The target was a GrpB family protein from Pseudomonadota: MGKHLVAIHHIGSTAVPGLAAKPIIDILLEVITHDSSDITSALCASGYQARGENGMSGRRYYTKGLQGRRTHHVHAFIQGSPDIIRHLAFRDYLRKYPDIRDSYAAVKYAAQRDCRGESNVYCELKNAFVQTHQQRALALYPF

The starting design was a 63-residue minibinder: MSEKSRKIRLRIIKAEIAASEYTFKFEVEELEKLYKAGEISKEEFENLLNAAKRYRDELKRLQ

Modelled complex:
């Protein structure tokens, strides 16, 4: 039997104990191919809106919310994508190293405080930390 | 909706519920730490716990 959906993973801040400051749940879908009618229909029936790549090449991004507030993000990647490994390794790394997790929480808090509501500034303020620790995570967690 | 699509939807719903329960568990643990440390009152603890329960339940209903 062919399966369009290879795996589902809880990722992002809500998947790391002691890190979650936002209520948005991030879910990663590992798929065989993008734009499967079965997966798209399942996501739409679950209340998701398709957002295309939304700034990340090779991703299919979906969002779901309640009363104008986002509650879930879905990130779909084709099986074998290095983006799958990067997300899982970063999650597992932050789970294993509480000092680094707490440093990331502080960086995110400072970025939120200092970005003045501009999302690009928020991302810039945390980018060096994220780049450094994603590289370390990938070295420690061969997927 | 096809049977394949319905089965995929059920897998997604199960993952959403599991993620919500996992997140809720650690929210409760953090609230318990704050209460035990005297940083929030019993009333504040109960109010925040009930809010966390309501949010978890809302997420389940979004299936």

The binder laid two helices across a site made of helices, strands and loops. On helix 1, binder I8 and I12 met a nonpolar patch around target I39, A42 and L43, while binder E16 paired with target K64. Farther along, binder Y22, T23 and F26 covered target T14, A15 and P17. Helix 2 reached target P23 and the strand residues from K64 to H72.

All structures and outcomes here were computed rather than measured, and real binding may differ. Each mutant was built on and compared with the reference, meaning the best design up to that point.

S5D/R11D/F26Y/L62P ranked level with the starting design, which remained the reference. Binder D5 put a negative charge beside target D38, D11 gave up a hydrogen bond to the backbone of target L5, and P62 lost the leucine's contacts with target K64, L66 and T71. Binder Y26 still lay against target P17. The contacts did not explain why these apparent losses cost so little.

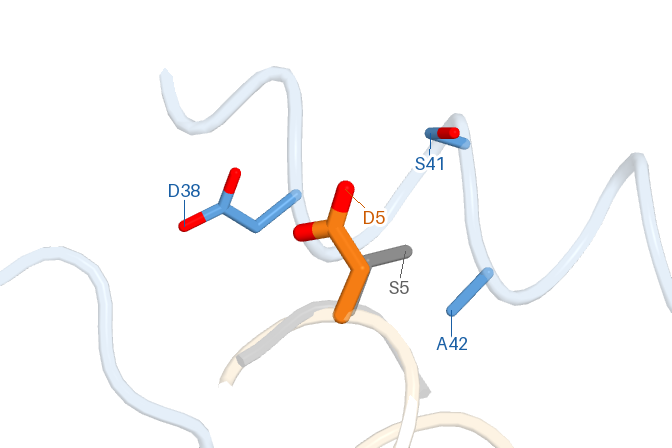
Binder S5D beside target D38, S41 and A42, with the old side chain gray, the new one orange and target residues blue. The close-ups each come from a single predicted structure, whose polar contacts are dashed; a bond that most other predictions lack is treated as absent in the text.

Y55R came out ahead in the prediction and became the reference. The tyrosine on helix 2 had rested on target P23 and hydrogen-bonded to its backbone, whereas the arginine kept only the packing. A flexible, charged side chain may have suited this spot, but no new contact accounted for the gain.

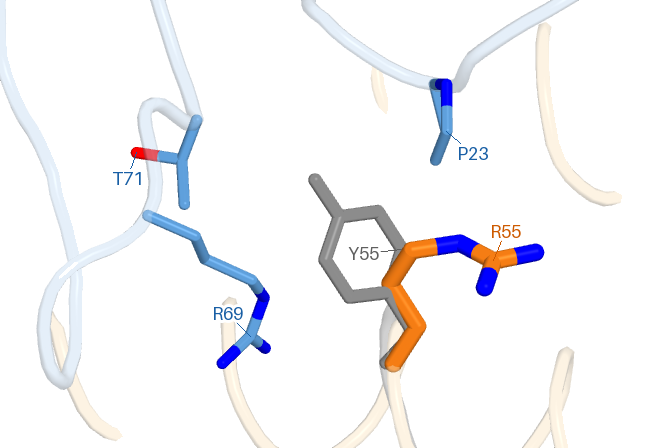
Binder Y55R with target P23, R69 and T71.

K4I left computed binding about the same and was not kept. Lysine and isoleucine both leaned on target D38 from the start of helix 1, suggesting that the positive charge added little.

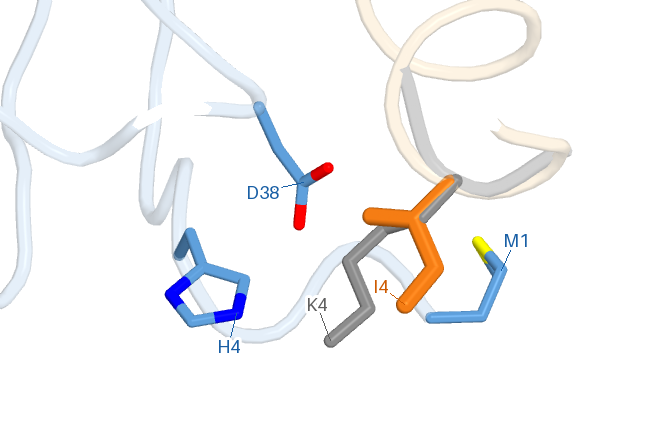
Binder K4I with target M1, H4 and D38.

With K7M, the predicted effect was neutral, and the reference stood. The lysine on helix 1 had only grazed target M1, and the methionine found no lasting partner, as would be expected at the fringe of an interface.

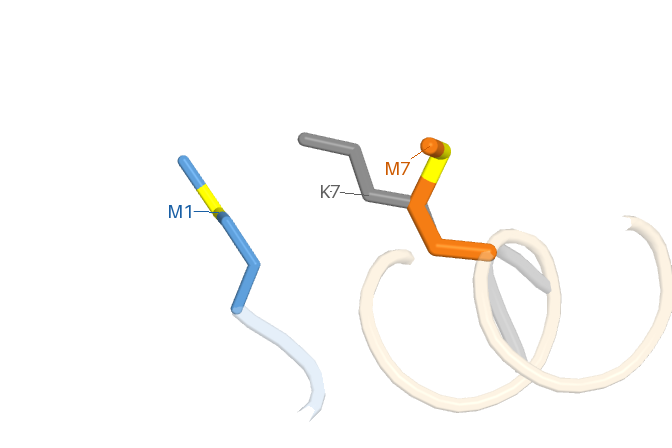
Binder K7M and target M1.

K4E/S5V/R9M ranked lower and was set aside. Binder E4 turned from target D38 toward target G2 and K3. Binder V5, lacking a hydroxyl, lost the hydrogen bonds to the backbone of target D38 and A42, and M9 lost one to that of target A45. Binder S2 also released target D38. Thinning this polar network may have caused the decline, though no single mutation could be blamed.

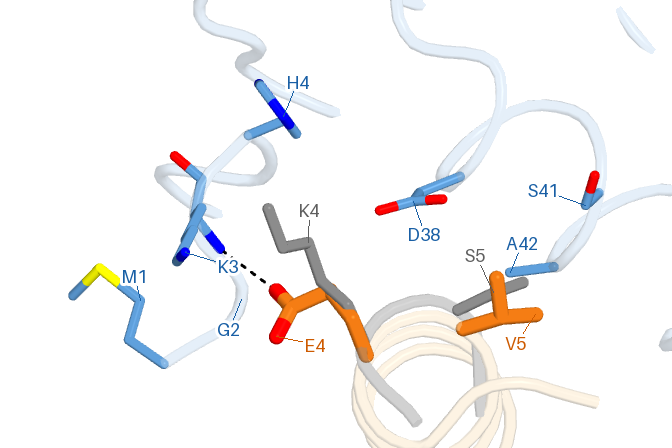
Binder S5V and K4E with target M1, G2, K3, D38, S41 and A42.

Predicted affinity decreased with A15E, so the alanine stayed. Its methyl group, midway along helix 1, had fitted against target I8. The glutamate kept that contact, reached target I27 and hydrogen-bonded to the backbone of target H10. The cost of stripping water from a carboxylate beside two isoleucines probably outweighed the added contacts.

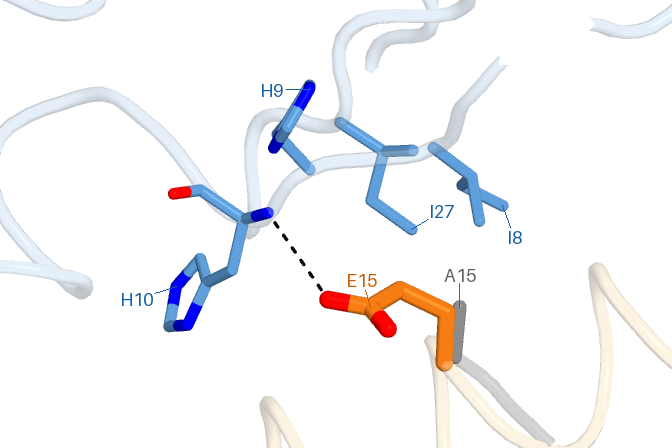
Binder A15E with target I8, H9, H10 and I27.

E16Q came out behind in the prediction and was dropped. The glutamine preserved the hydrogen bond to target Y48 and the packing against target Y48 and H72, and also touched target I27. Its neutral amide, however, could not form the salt bridge to target K64. A polar side chain this long may have needed the charge pair to pay for its place.

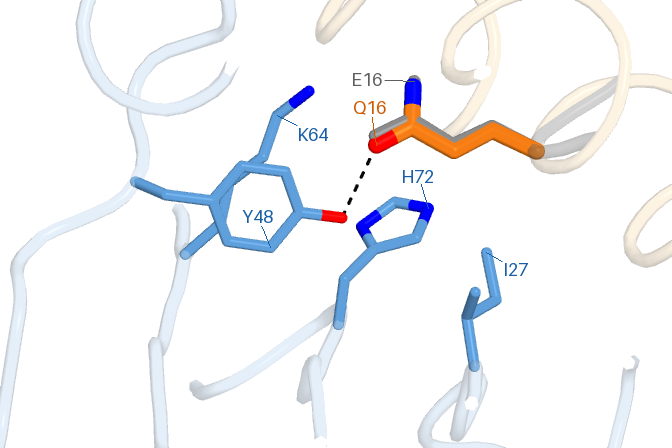
Binder E16Q with target I27, Y48, K64 and H72.

For S5V/E16P/Y22L, computed binding went down sharply, and the mutant was discarded. The binder sat in a different pose: V5 left the target, P16 faced target I8, H9 and H10, and L22 met target L43 instead of the tyrosine's partners, target A15, P17 and R95. Proline lacks the backbone hydrogen that a helix uses for bonding and may have distorted helix 1, but it was not tested alone.

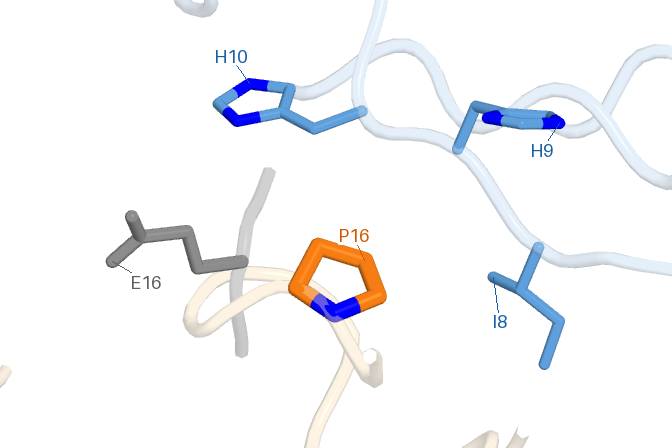
Binder E16P with target I8, H9 and H10, the reference laid onto the mutant's pose.

E16T/S20T/V28A/K60N ranked higher, and all four mutations passed into the reference. The short binder T16 gave up the bonds to target K64 and Y48 and only brushed the surface. Binder position 20 still skimmed target I25, and positions 28 and 60 made no stable contact. Elsewhere, binder R9 gained a hydrogen bond to target S46, I12 reached target L29, and the backbone of L62 bonded to target K64. A smaller residue at 16 may have let the helices settle differently. Whichever mutation was responsible, the salt bridge was dispensable in this combination.

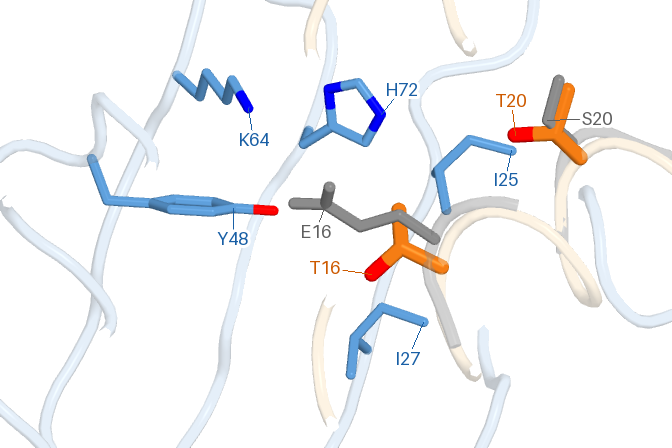
Binder E16T and S20T with target I25, I27, Y48, K64 and H72.

The predicted effect of S5K/A19S/Y22I/R55W was strongly negative, and none of it was retained. Binder S19 added a hydrogen bond to target H10, but the pose shifted, K5 and I22 lost touch with the target, and W55 lay only loosely near target Y48 and H72. The salt bridge from binder E58 to target R69 also broke. With both helices altered, the cause could not be isolated.

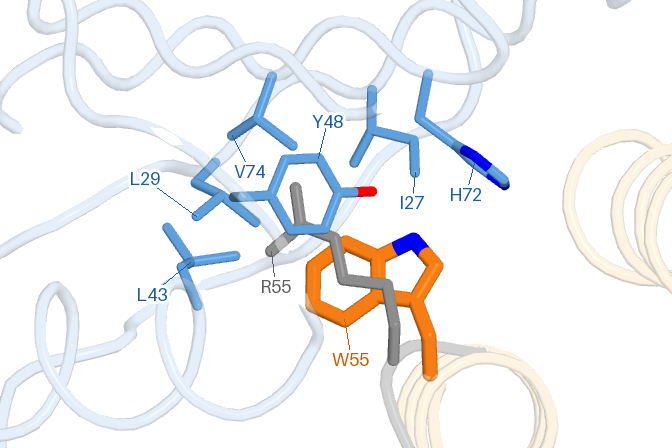
Binder R55W with target I27, L29, L43, Y48, H72 and V74, the reference laid onto the mutant's pose.

I12V made no appreciable difference to predicted affinity, and the isoleucine remained. One carbon shorter, the valine held target L43 but no longer reached target L29, while binder T16 closed up against target I27 and H72. That adjustment may have offset the loss.

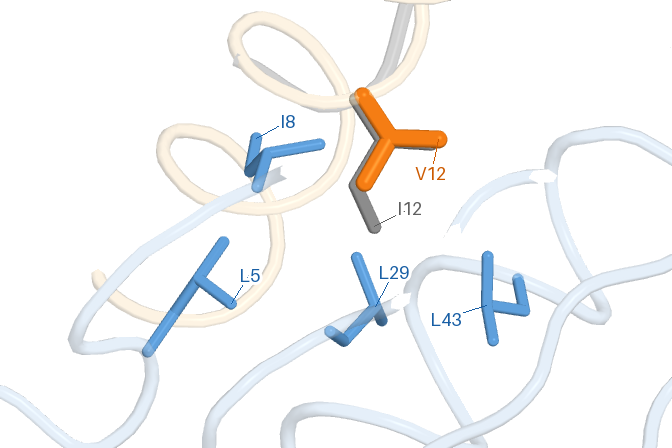
Binder I12V with target L5, I8, L29 and L43.

R9A/A15S/T23I/L59E fell behind the reference in the prediction and was rejected. Binder A9 lost the hydrogen bonds to target A45 and S46, while S15 stayed against target I8. Binder I23 traded a hydrogen bond to the backbone of target T14 for wider packing. On helix 2, E59 largely withdrew from target I25, T71 and H72, where leucine had fitted closely. Either the missing hydrogen bonds or the charge in place of that leucine could have contributed.

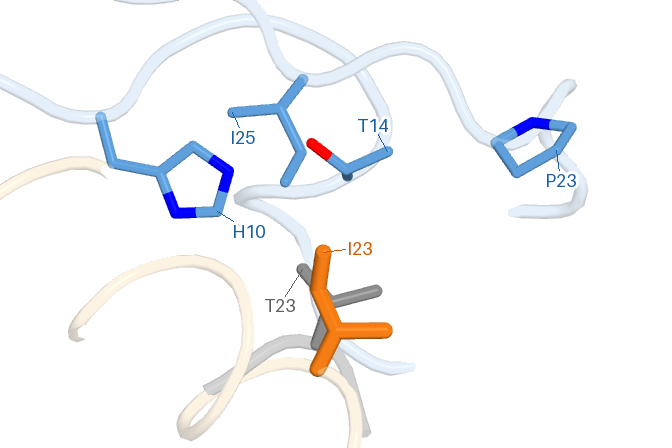
Binder T23I with target H10, T14, P23 and I25.

Computed binding went down with L59V, so the leucine was kept. The valine was still nonpolar but made only glancing contact with target T71 and H72 and missed target I25. Binder L62 also came away from target H72. New packing by binder T16 and A19 did not compensate, which suggested that position 59 needed leucine's reach.

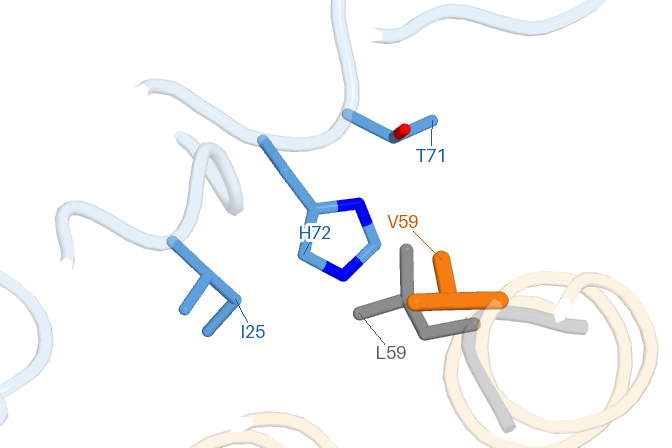
Binder L59V with target I25, T71 and H72.

With F26N/L62I/Q63S, predicted affinity increased, and this mutant became the reference. Binder N26 stayed on target P17, and I62 preserved the leucine's backbone hydrogen bond to target K64 and its packing against target L66, T71 and H72. Binder S63 lost the glutamine's hydrogen bond to target H72, and Y22 lost its own to target R95. These contacts offered no clear reason for the improvement.

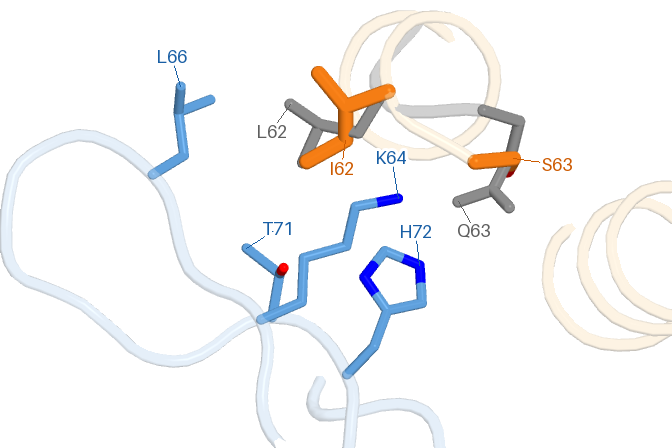
Binder L62I and Q63S with target K64, L66, T71 and H72.

T20I/N26G/I62L ranked alongside the reference and did not replace it. The larger binder I20 settled onto target I25, while G26, with no side chain, nearly lost target P17, and L62 drew back from target T71 and H72. Gains and losses in packing may have cancelled.

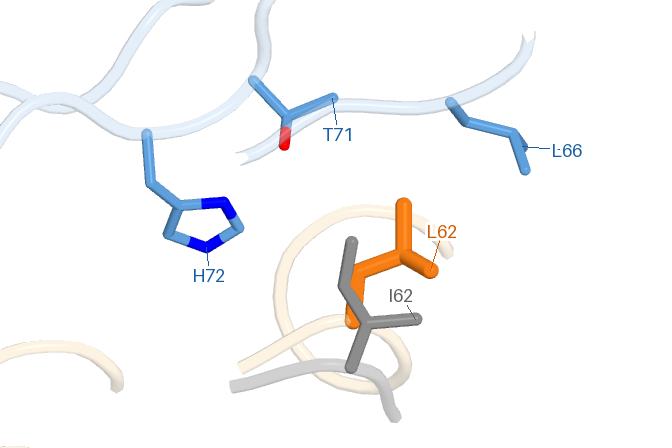
Binder I62L with target L66, T71 and H72.

Computed binding held steady with I8V, which was not carried forward. The valine on helix 1 no longer reached target L5 or D38 but still covered target I39 and A42, and that smaller nonpolar contact appeared sufficient.

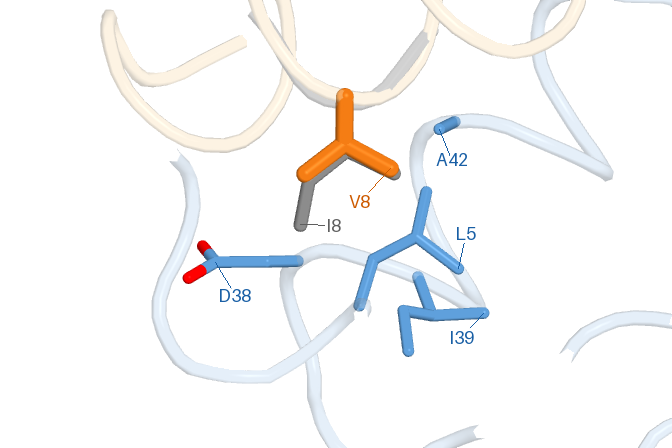
Binder I8V with target L5, D38, I39 and A42.

I8V/I12L/I13Q/T16V ranked far lower, leaving the reference unchanged. Binder I8 and I12 had covered the patch around target L5, L29, I39 and L43, while I13 and T16 had touched the target only lightly. The mutant could not be placed reliably, so its contacts gave no explanation. Since I8V alone had been neutral, the fall presumably arose from the other mutations or from the combination.

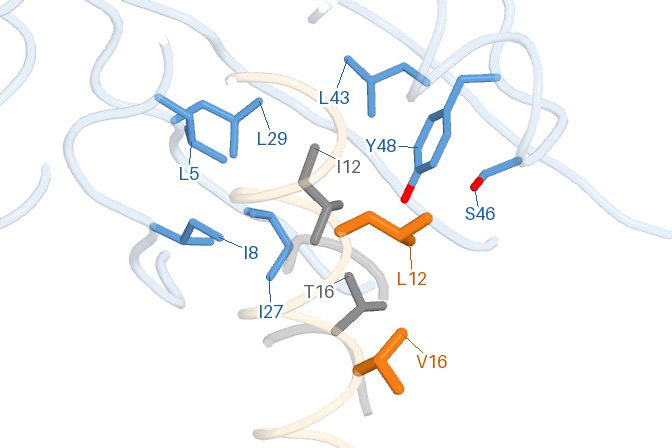
Binder I12L and T16V with target L5, I8, I27, L29, L43, S46 and Y48, the mutant laid onto the reference's pose.

The best design thus combined Y55R, E16T/S20T/V28A/K60N and F26N/L62I/Q63S. It ranked far higher than the starting design, and its interface was predicted with confidence.

Its sequence was: MSEKSRKIRLRIIKATIAATEYTFKNEAEELEKLYKAGEISKEEFENLLNAAKRRRDELNRIS

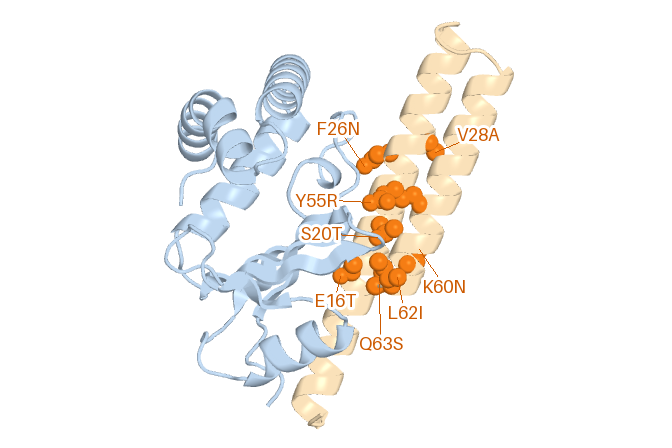
The whole final complex, with the target pale blue, the binder pale orange and the side chains that differ from the start as orange spheres.

Against this target, the predictions favored nonpolar side chains of suitable size at the center of the interface. Binder positions 8 and 12 covered the patch around target I39 and L43, each tolerating valine on its own. Alanine suited binder position 15, against target I8, and leucine suited position 59, against target I25, T71 and H72. Around this center, the best design kept hydrogen-bonding side chains at binder S2, S5, R9, R11 and T23, an aromatic Y22 over target A15 and P17, and an acidic E58 opposite target R69. Arginine was preferred to tyrosine at binder position 55, whereas the small T16 and the nonpolar I62 were favored only as members of groups.

The predictions argued against glutamate at binder position 15, glutamine at 16 and a shorter side chain at 59. They also disfavored combinations that put proline into helix 1, replaced binder Y22 or removed the hydrogen bonds of binder R9.